# Nanobody recognition of a helical face on a bacterial isomerase

A glutamate projects from a helical face of 5-carboxymethyl-2-hydroxymuconate isomerase from Francisellaceae, offering its carboxylate to hydrogen-bond donors. This face was the target for a series of nanobody (VHH) designs. All structures, and all gains, losses and neutral effects, were computed rather than measured.

Target sequence: MPHIIVEVSQKFDKQIVNNIIQKAQEYLINNLPTKLETFKNRVYVYDSCMVGGLTSEELIHLTIKILSGRRQEHLVNIANQLRSLLAKYLDTISLETKNYTLTLEILELAPAYVN

Starting nanobody: DVQLVESGGGLVQAGGSLRLSCAASGFTFSTSYMYWGRQAPGKGREWVSGILGLSGSTAYASSVKGRFTISRDNAKNTLYLQMNNLKPEDTALYYCVKENYGYNPDDYDSPLDDYWGQGTQVTVSS

Modelled complex:
Amino acid sequence: MPHIIVEVSQKFDKQIVNNIIQKAQEYLINNLPTKLETFKNRVYVYDSCMVGGLTSEELIHLTIKILSGRRQEHLVNIANQLRSLLAKYLDTISLETKNYTLTLEILELAPAYVN
Amino acid sequence: DVQLVESGGGLVQAGGSLRLSCAASGFTFSTSYMYWGRQAPGKGREWVSGILGLSGSTAYASSVKGRFTISRDNAKNTLYLQMNNLKPEDTALYYCVKENYGYNPDDYDSPLDDYWGQGTQVTVSS
Repeated sequence: MPHIIVEVSQKFDKQIVNNIIQKAQEYLINNLPTKLETFKNRVYVYDSCMVGGLTSEELIHLTIKILSGRRQEHLVNIANQLRSLLAKYLDTISLETKNYTLTLEILELAPAYVN
Repeated sequence: DVQLVESGGGLVQAGGSLRLSCAASGFTFSTSYMYWGRQAPGKGREWVSGILGLSGSTAYASSVKGRFTISRDNAKNTLYLQMNNLKPEDTALYYCVKENYGYNPDDYDSPLDDYWGQGTQVTVSS
């Protein structure tokens, strides 16, 4: 039951943001016992941000929520690999917005998660 | 085992067209990000165009945008690159590439090398 949540500004092309979600989804399908039909993904567009005190730096932040029961070491490896894969993709496509920080975290869904 | 077999390269005059094909096997093609890379003589490898497996969404290097079209046929496990209005600077060995979803436990900041085919030569004469 993965949730992929992306926080970005309006400066990022919506198609690029959708591609970020799609790449994260493809990675997770290949590295977790999960199915495409169980994903619930969304984008939040923020009005302003500051990174290290600078308003000129943009933020792309992914929050991925998954069912509990996986080893923490495995989740750390997934988070690092996915961040690196997304960073490589964004560098490859030569974004117009070049001053950005990419961060990612994986959270476990609460035990009281219902769907 | 991942196998990627490119075809369709050749010699063509400037302004001409070629269509490259890549037969893929040994992995789930329909959920894999695929791309074309190329290596010109004396240069490093360059990303040309990519296509997502699930959505089919595409992206292009600025040097080929508007001239090249990437596509995929998930039923045939085949990746394509239609190259139009070819220029001498497009001369390169063209590679079909599958993104590697494995991880590098020794260096999380460096993703594993992707899976590259043997390549097909494209030569554009002036």

With each chain numbered sequentially, that glutamate is the target's Glu26. The nanobody's CDR1, CDR2 and CDR3 loops converged on it, while CDR3 also lay along the target helix bearing Ser84 and Lys88. Every mutation was in the nanobody, and each design was built on and compared with the current lead, initially the starting sequence.

1. Leu52Phe + Tyr103Phe changed a CDR2 leucine resting on the target's Asn19, Lys23 and Glu26, and a CDR3 tyrosine resting on its Asn77 and Gln81. The design was predicted to bind better and became the current lead. In a shifted pose, Phe52 also covered Gln22, and Phe103 exchanged Asn77 for Leu85. Either the broader ring at 52 or the less polar ring at 103 could have improved packing.

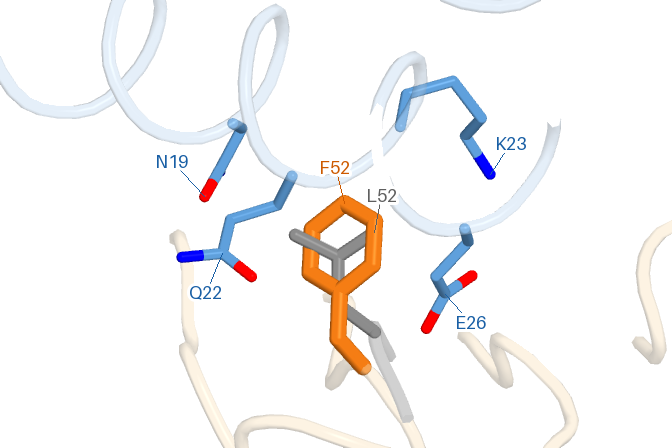
Leu52Phe beside the target's Asn19, Gln22, Lys23 and Glu26, with the old side chain gray, the new one orange and target residues blue. In every panel, a dashed line is a polar contact in that particular model; the description keeps to bonds found in a majority of the models.

2. Thr58His replaced a CDR2 residue whose backbone hydrogen-bonded to the target's Gln15. It was predicted to be tolerated, with little change, and was not carried forward. Histidine kept the bond, as suits a main-chain contact, while neighboring nanobody residues gained and lost contacts with Gln15.

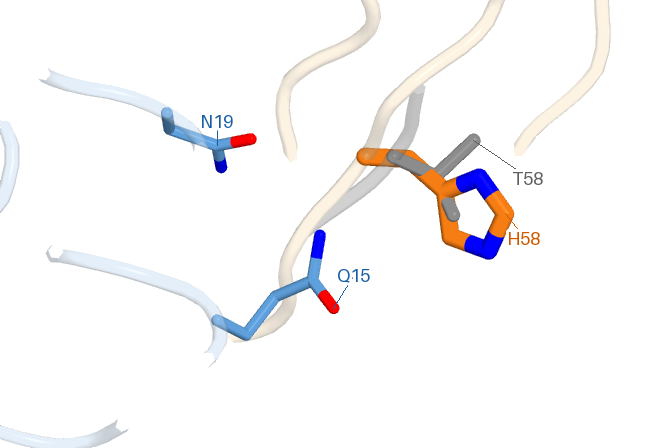
Thr58His near the target's Gln15 and Asn19.

3. In Gly53Leu + Ser55Gly + Asn100Asp, the glycine had grazed the target's Glu26, the serine had hydrogen-bonded to Gln22, and the asparagine's backbone had bonded to Lys88. The combination was predicted to be severely damaging. No reliable pose emerged, so the loss of the serine hydroxyl was only one possible cause.

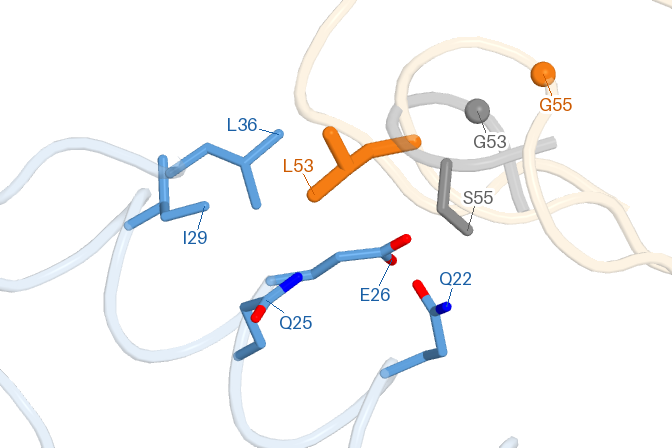
Gly53Leu + Ser55Gly with the target's Gln22, Gln25, Glu26, Ile29 and Leu36.

4. Tyr33Arg + Tyr108Phe altered a CDR1 ring lying against the target's Tyr89 and a CDR3 residue whose backbone bonded to its Gln81. This design was predicted to bind far worse and could not be placed with confidence. Arginine may have been a poor substitute for a ring near the target's positively charged Lys23.

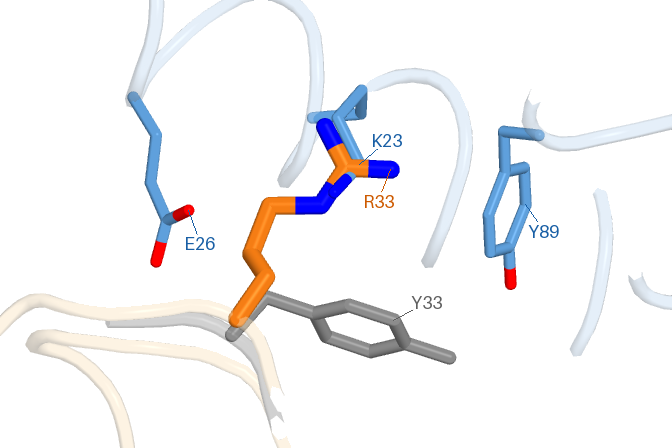
Tyr33Arg, laid onto the earlier pose, with the target's Lys23, Glu26 and Tyr89.

5. Gly53Asp + Asn100Lys + Asp114Arg involved the glycine near the target's Glu26 and two CDR3 partners of its Lys88: the Asn100 backbone and the salt-bridging Asp114. The predicted damage was large, and no dependable complex was modelled. Repulsion was a plausible cause, since each new side chain carried the same charge as its target neighbor.

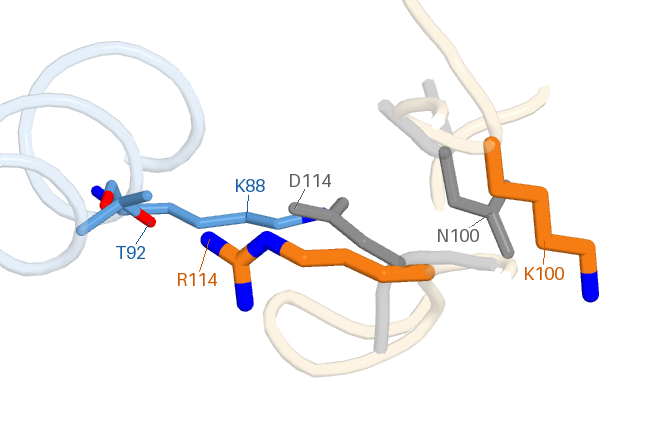
Asp114Arg + Asn100Lys, laid onto the earlier pose, with the target's Lys88 and Thr92.

6. Pro111Leu replaced a CDR3 proline packed against the target's Ser84 and Lys88. It was predicted to be advantageous and gave the next lead. Leucine kept both contacts and reached Leu85, probably burying more nonpolar surface. Elsewhere, the nanobody's Phe52 met the target's Tyr89, and its CDR1 backbone bonded to Glu26 and Asn30, although Ser57 lost some contacts.

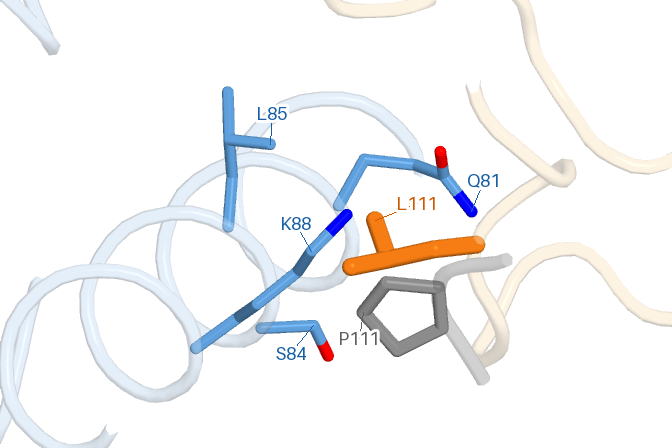
Pro111Leu with the target's Gln81, Ser84, Leu85 and Lys88.

7. Tyr101Thr exchanged a CDR3 tyrosine that hydrogen-bonded to the target's Glu26, lay against Tyr27 and Asn30, and bonded through backbone to Asn31. The design was predicted to bind worse, and the lead stood. Threonine touched only Leu85, and was presumably too short to supply the ring's packing or deliver a hydroxyl to the glutamate.

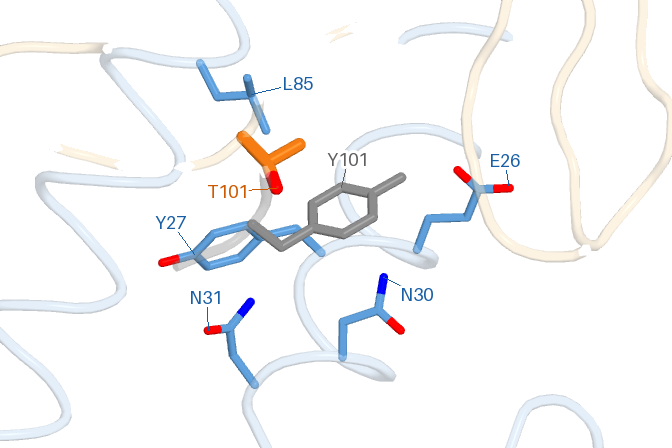
Tyr101Thr with the target's Glu26, Tyr27, Asn30, Asn31 and Leu85.

8. Phe52Thr + Ser57Ile changed the CDR2 ring spanning the target's Asn19, Gln22, Lys23, Glu26 and Tyr89, along with a serine bonded to its Gln15 and Asn19. The pair was predicted to be highly damaging and left the pose uncertain. Threonine could hardly cover the same surface, and isoleucine has no hydroxyl, so either might have been responsible.

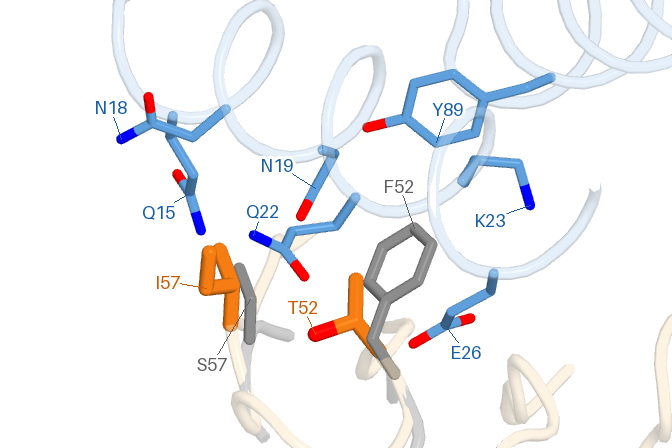
Phe52Thr + Ser57Ile with target residues including Gln15, Asn19, Lys23, Glu26 and Tyr89.

9. Before Thr31Asp + Asp109Glu, the CDR1 threonine had a backbone bond to the target's Asn30, while the CDR3 aspartate hydrogen-bonded to Asn80 and, through backbone, to Ser84. Predicted binding was much worse. Asp31 lost its bond and brushed the like-charged Glu26. Glu109 kept the Ser84 bond but merely rested on Asn80, perhaps because its carboxylate reached too far.

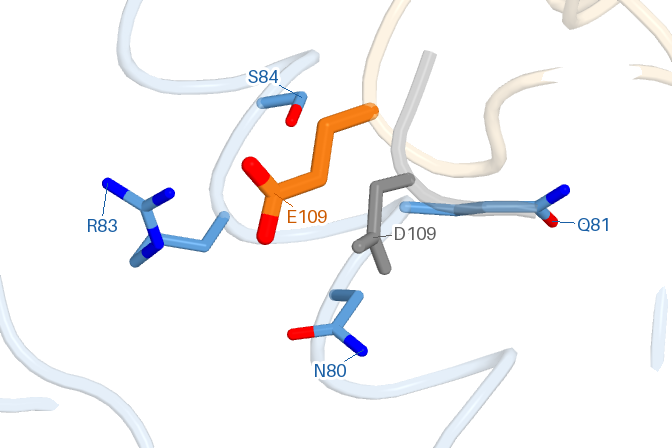
Asp109Glu with the target's Asn80, Gln81, Arg83 and Ser84.

10. Asp109Asn + Asp114Trp neutralized two CDR3 aspartates, one bonded to the target's Asn80 and Ser84, the other paired with its Lys88. This was predicted to be strongly damaging. The pose moved, Asn109 only skimmed Ser84, and Trp114 lay against Lys88 and Thr92. The new packing apparently could not repay the lost polar interactions.

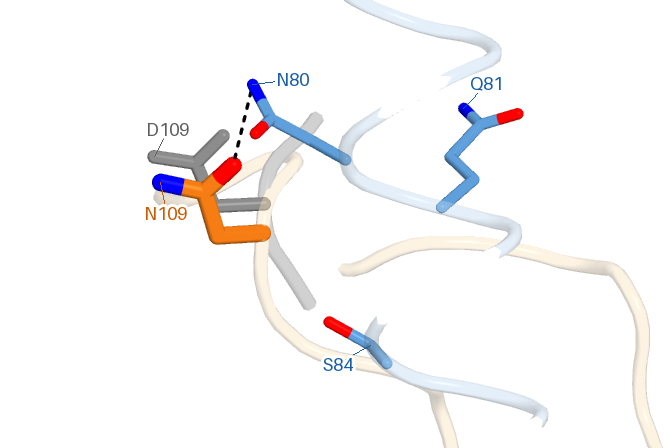
Asp109Asn with the target's Asn80, Gln81 and Ser84.

11. Ser57Thr + Asp107Phe combined a change to the serine bonded to the target's Gln15 and Asn19 with one at a CDR3 position lacking any stable contact. The design was predicted to bind far worse. Thr57 lost its hydrogen bonds, Phe107 found no lasting partner, and the nanobody's Asp109 lost its backbone bond to the target's Ser84. Branching at 57 or a disturbed CDR3 might have been the cause, but the contacts did not settle it.

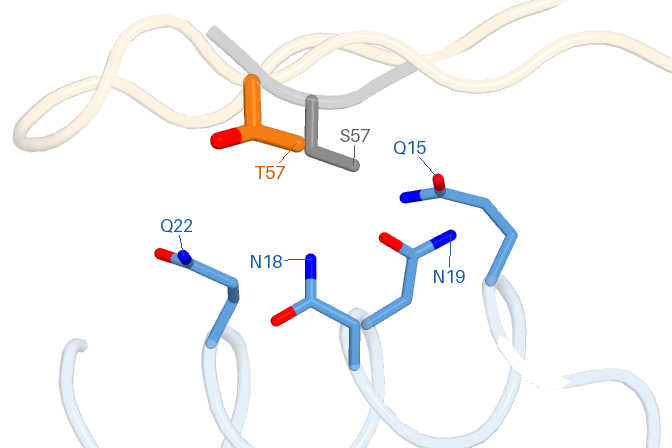
Ser57Thr with the target's Gln15, Asn18, Asn19 and Gln22.

12. Phe52Arg + Tyr108Arg replaced the CDR2 ring covering the target's Lys23 and its neighbors, and a CDR3 tyrosine that met Asn77 and bonded through backbone to Gln81. The predicted effect was very damaging, with no trustworthy pose. As with threonine at 52, lost aromatic packing may have contributed, here with possible repulsion from Lys23.

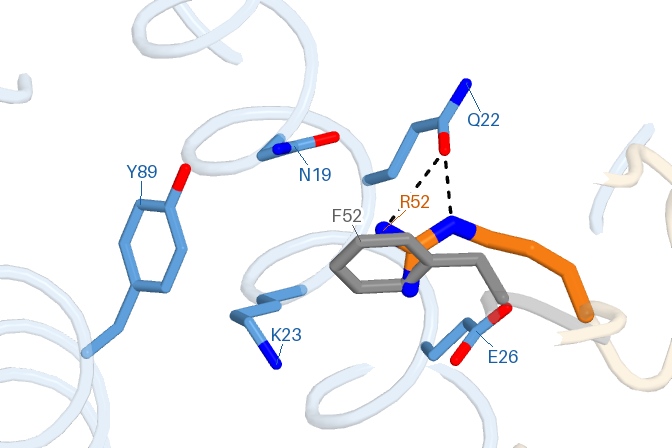
Phe52Arg with the target's Asn19, Gln22, Lys23, Glu26 and Tyr89.

13. In Tyr33Arg + Glu99Pro + Tyr108Phe, Tyr33 had contacted the target's Glu26 and Tyr89, Glu99 had paired with Lys23 and touched Leu85, and Tyr108 had met Asn77 and Gln81. The design was predicted to bind much worse, and its placement was unresolved. Proline could not form the salt bridge, but the other two mutations had already been damaging together without it.

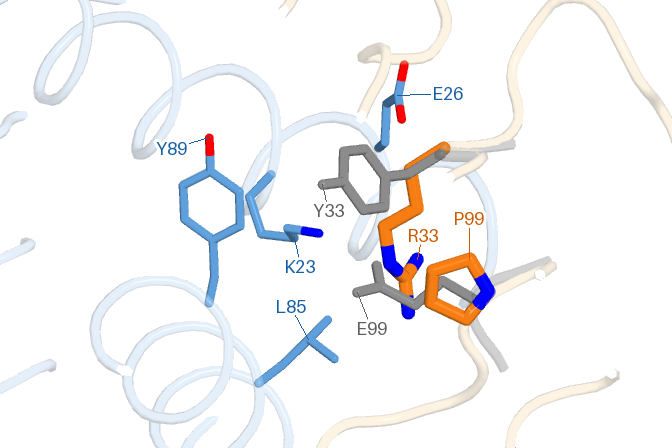
Tyr33Arg + Glu99Pro, laid onto the earlier pose, with the target's Lys23, Glu26, Leu85 and Tyr89.

14. Ser32Thr + Tyr33Arg + Asp109Gln changed a CDR1 serine at the fringe of the target's Glu26, the tyrosine contacting Glu26 and Tyr89, and the aspartate bonded to Asn80 and Ser84. These too were predicted to be severely damaging, and no convincing complex formed. The recurrence cast suspicion on Arg33, although it was never tested alone and other replacements of Asp109 had also accompanied large losses.

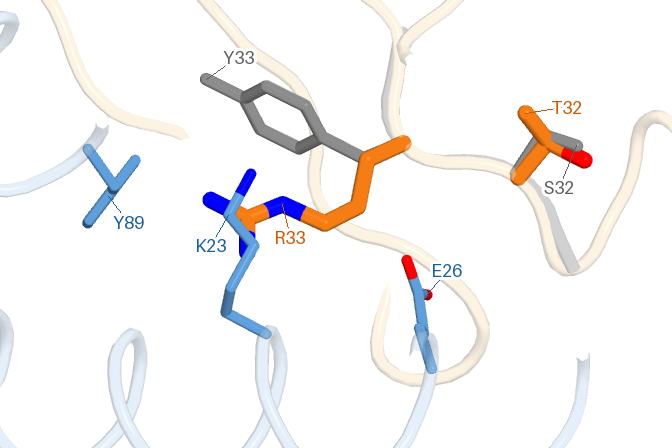
Tyr33Arg + Ser32Thr, laid onto the earlier pose, with the target's Lys23, Glu26 and Tyr89.

15. Gly53Trp + Asn104Ser + Leu111Pro altered the glycine whose backbone now bonded to the target's Glu26, a CDR3 asparagine grazing Gln81, and the leucine on Ser84, Leu85 and Lys88. The combination was predicted to be advantageous and became the current lead. In a shifted pose, Trp53 kept the backbone bond, added a side-chain bond to Glu26, and packed against Glu26, Ile29 and Asn30. Ser104 made no stable contact, and the restored proline gave up Leu85. The indole, offering both a donor and a broad surface, was the likeliest source of the gain, though it was not isolated.

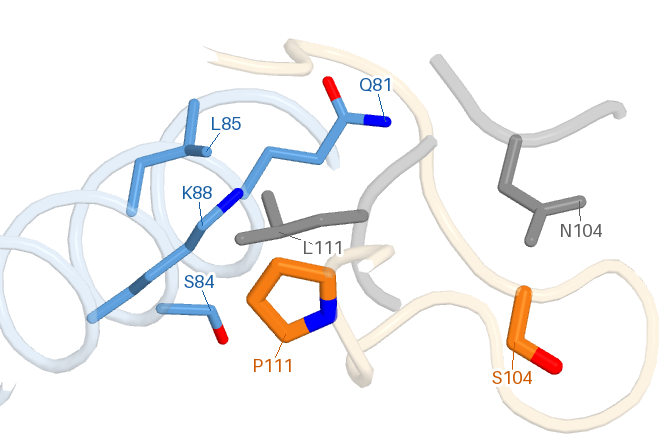
Leu111Pro + Asn104Ser with the target's Gln81, Ser84, Leu85 and Lys88.

16. Trp53Gly + Phe103Tyr + Tyr108Glu changed the indole on the target's Glu26, Ile29 and Asn30, the phenyl ring on Gln81 and Leu85, and the tyrosine on Asn77. The design was predicted to bind far worse and was set aside. Gly53 retained only the backbone bond, Tyr103 lost Leu85, and Glu108 scarcely reached Ser84. Reduced packing at all these positions probably contributed, in unknown shares.

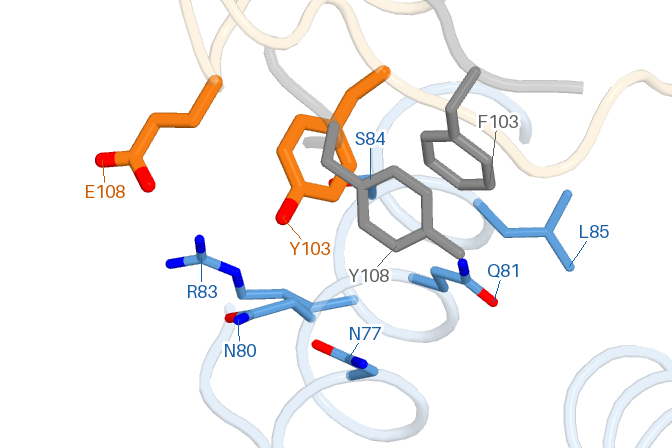
Phe103Tyr + Tyr108Glu with target residues including Asn77, Gln81, Ser84 and Leu85.

Design 15 was the best overall. It carried Leu52Phe + Gly53Trp + Tyr103Phe + Asn104Ser relative to the start, had a confidently modelled interface, and was predicted to bind far better than the starting nanobody.

Final nanobody: DVQLVESGGGLVQAGGSLRLSCAASGFTFSTSYMYWGRQAPGKGREWVSGIFWLSGSTAYASSVKGRFTISRDNAKNTLYLQMNNLKPEDTALYYCVKENYGFSPDDYDSPLDDYWGQGTQVTVSS

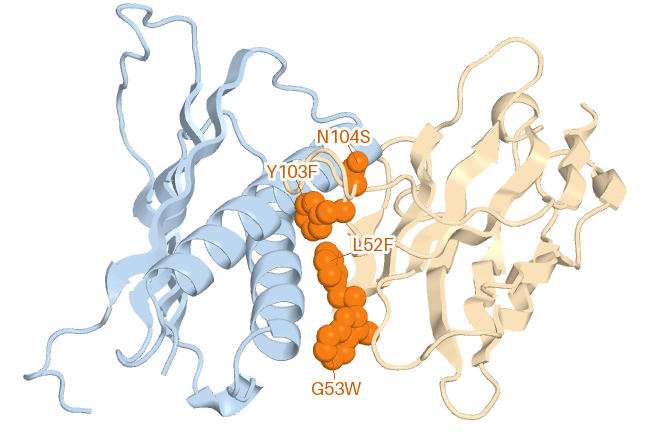
The final complex, with the target pale blue, the nanobody pale orange and side chains that differ from the start as orange spheres.

The predictions favored a binder that surrounded the target's Glu26 with hydrogen-bond donors and packed broadly on the adjoining helix. In CDR2, this meant an aromatic ring at 52, tryptophan at 53, leucine at 54 and small hydroxyl side chains at 55 and 57. The nanobody's Tyr33 was best retained, while its Tyr35 and framework Trp47 covered the target's Thr92.

In CDR3, the predictions favored acids at 99 and 114 opposite the target's Lys23 and Lys88, aspartate at 109 beside Asn80 and Ser84, and rings at 103 and 108. Position 111 suited a nonpolar residue: leucine was advantageous alone, although the best design had proline. Tyrosine was preferred to threonine at 101, even though it was not among the final pose's main contacts.

The changes to avoid were acids beside the target's Glu26, positive charges beside its lysines, and small or charged replacements for contacting rings. Most of these preferences came from combined mutations, so they were less certain for any single position.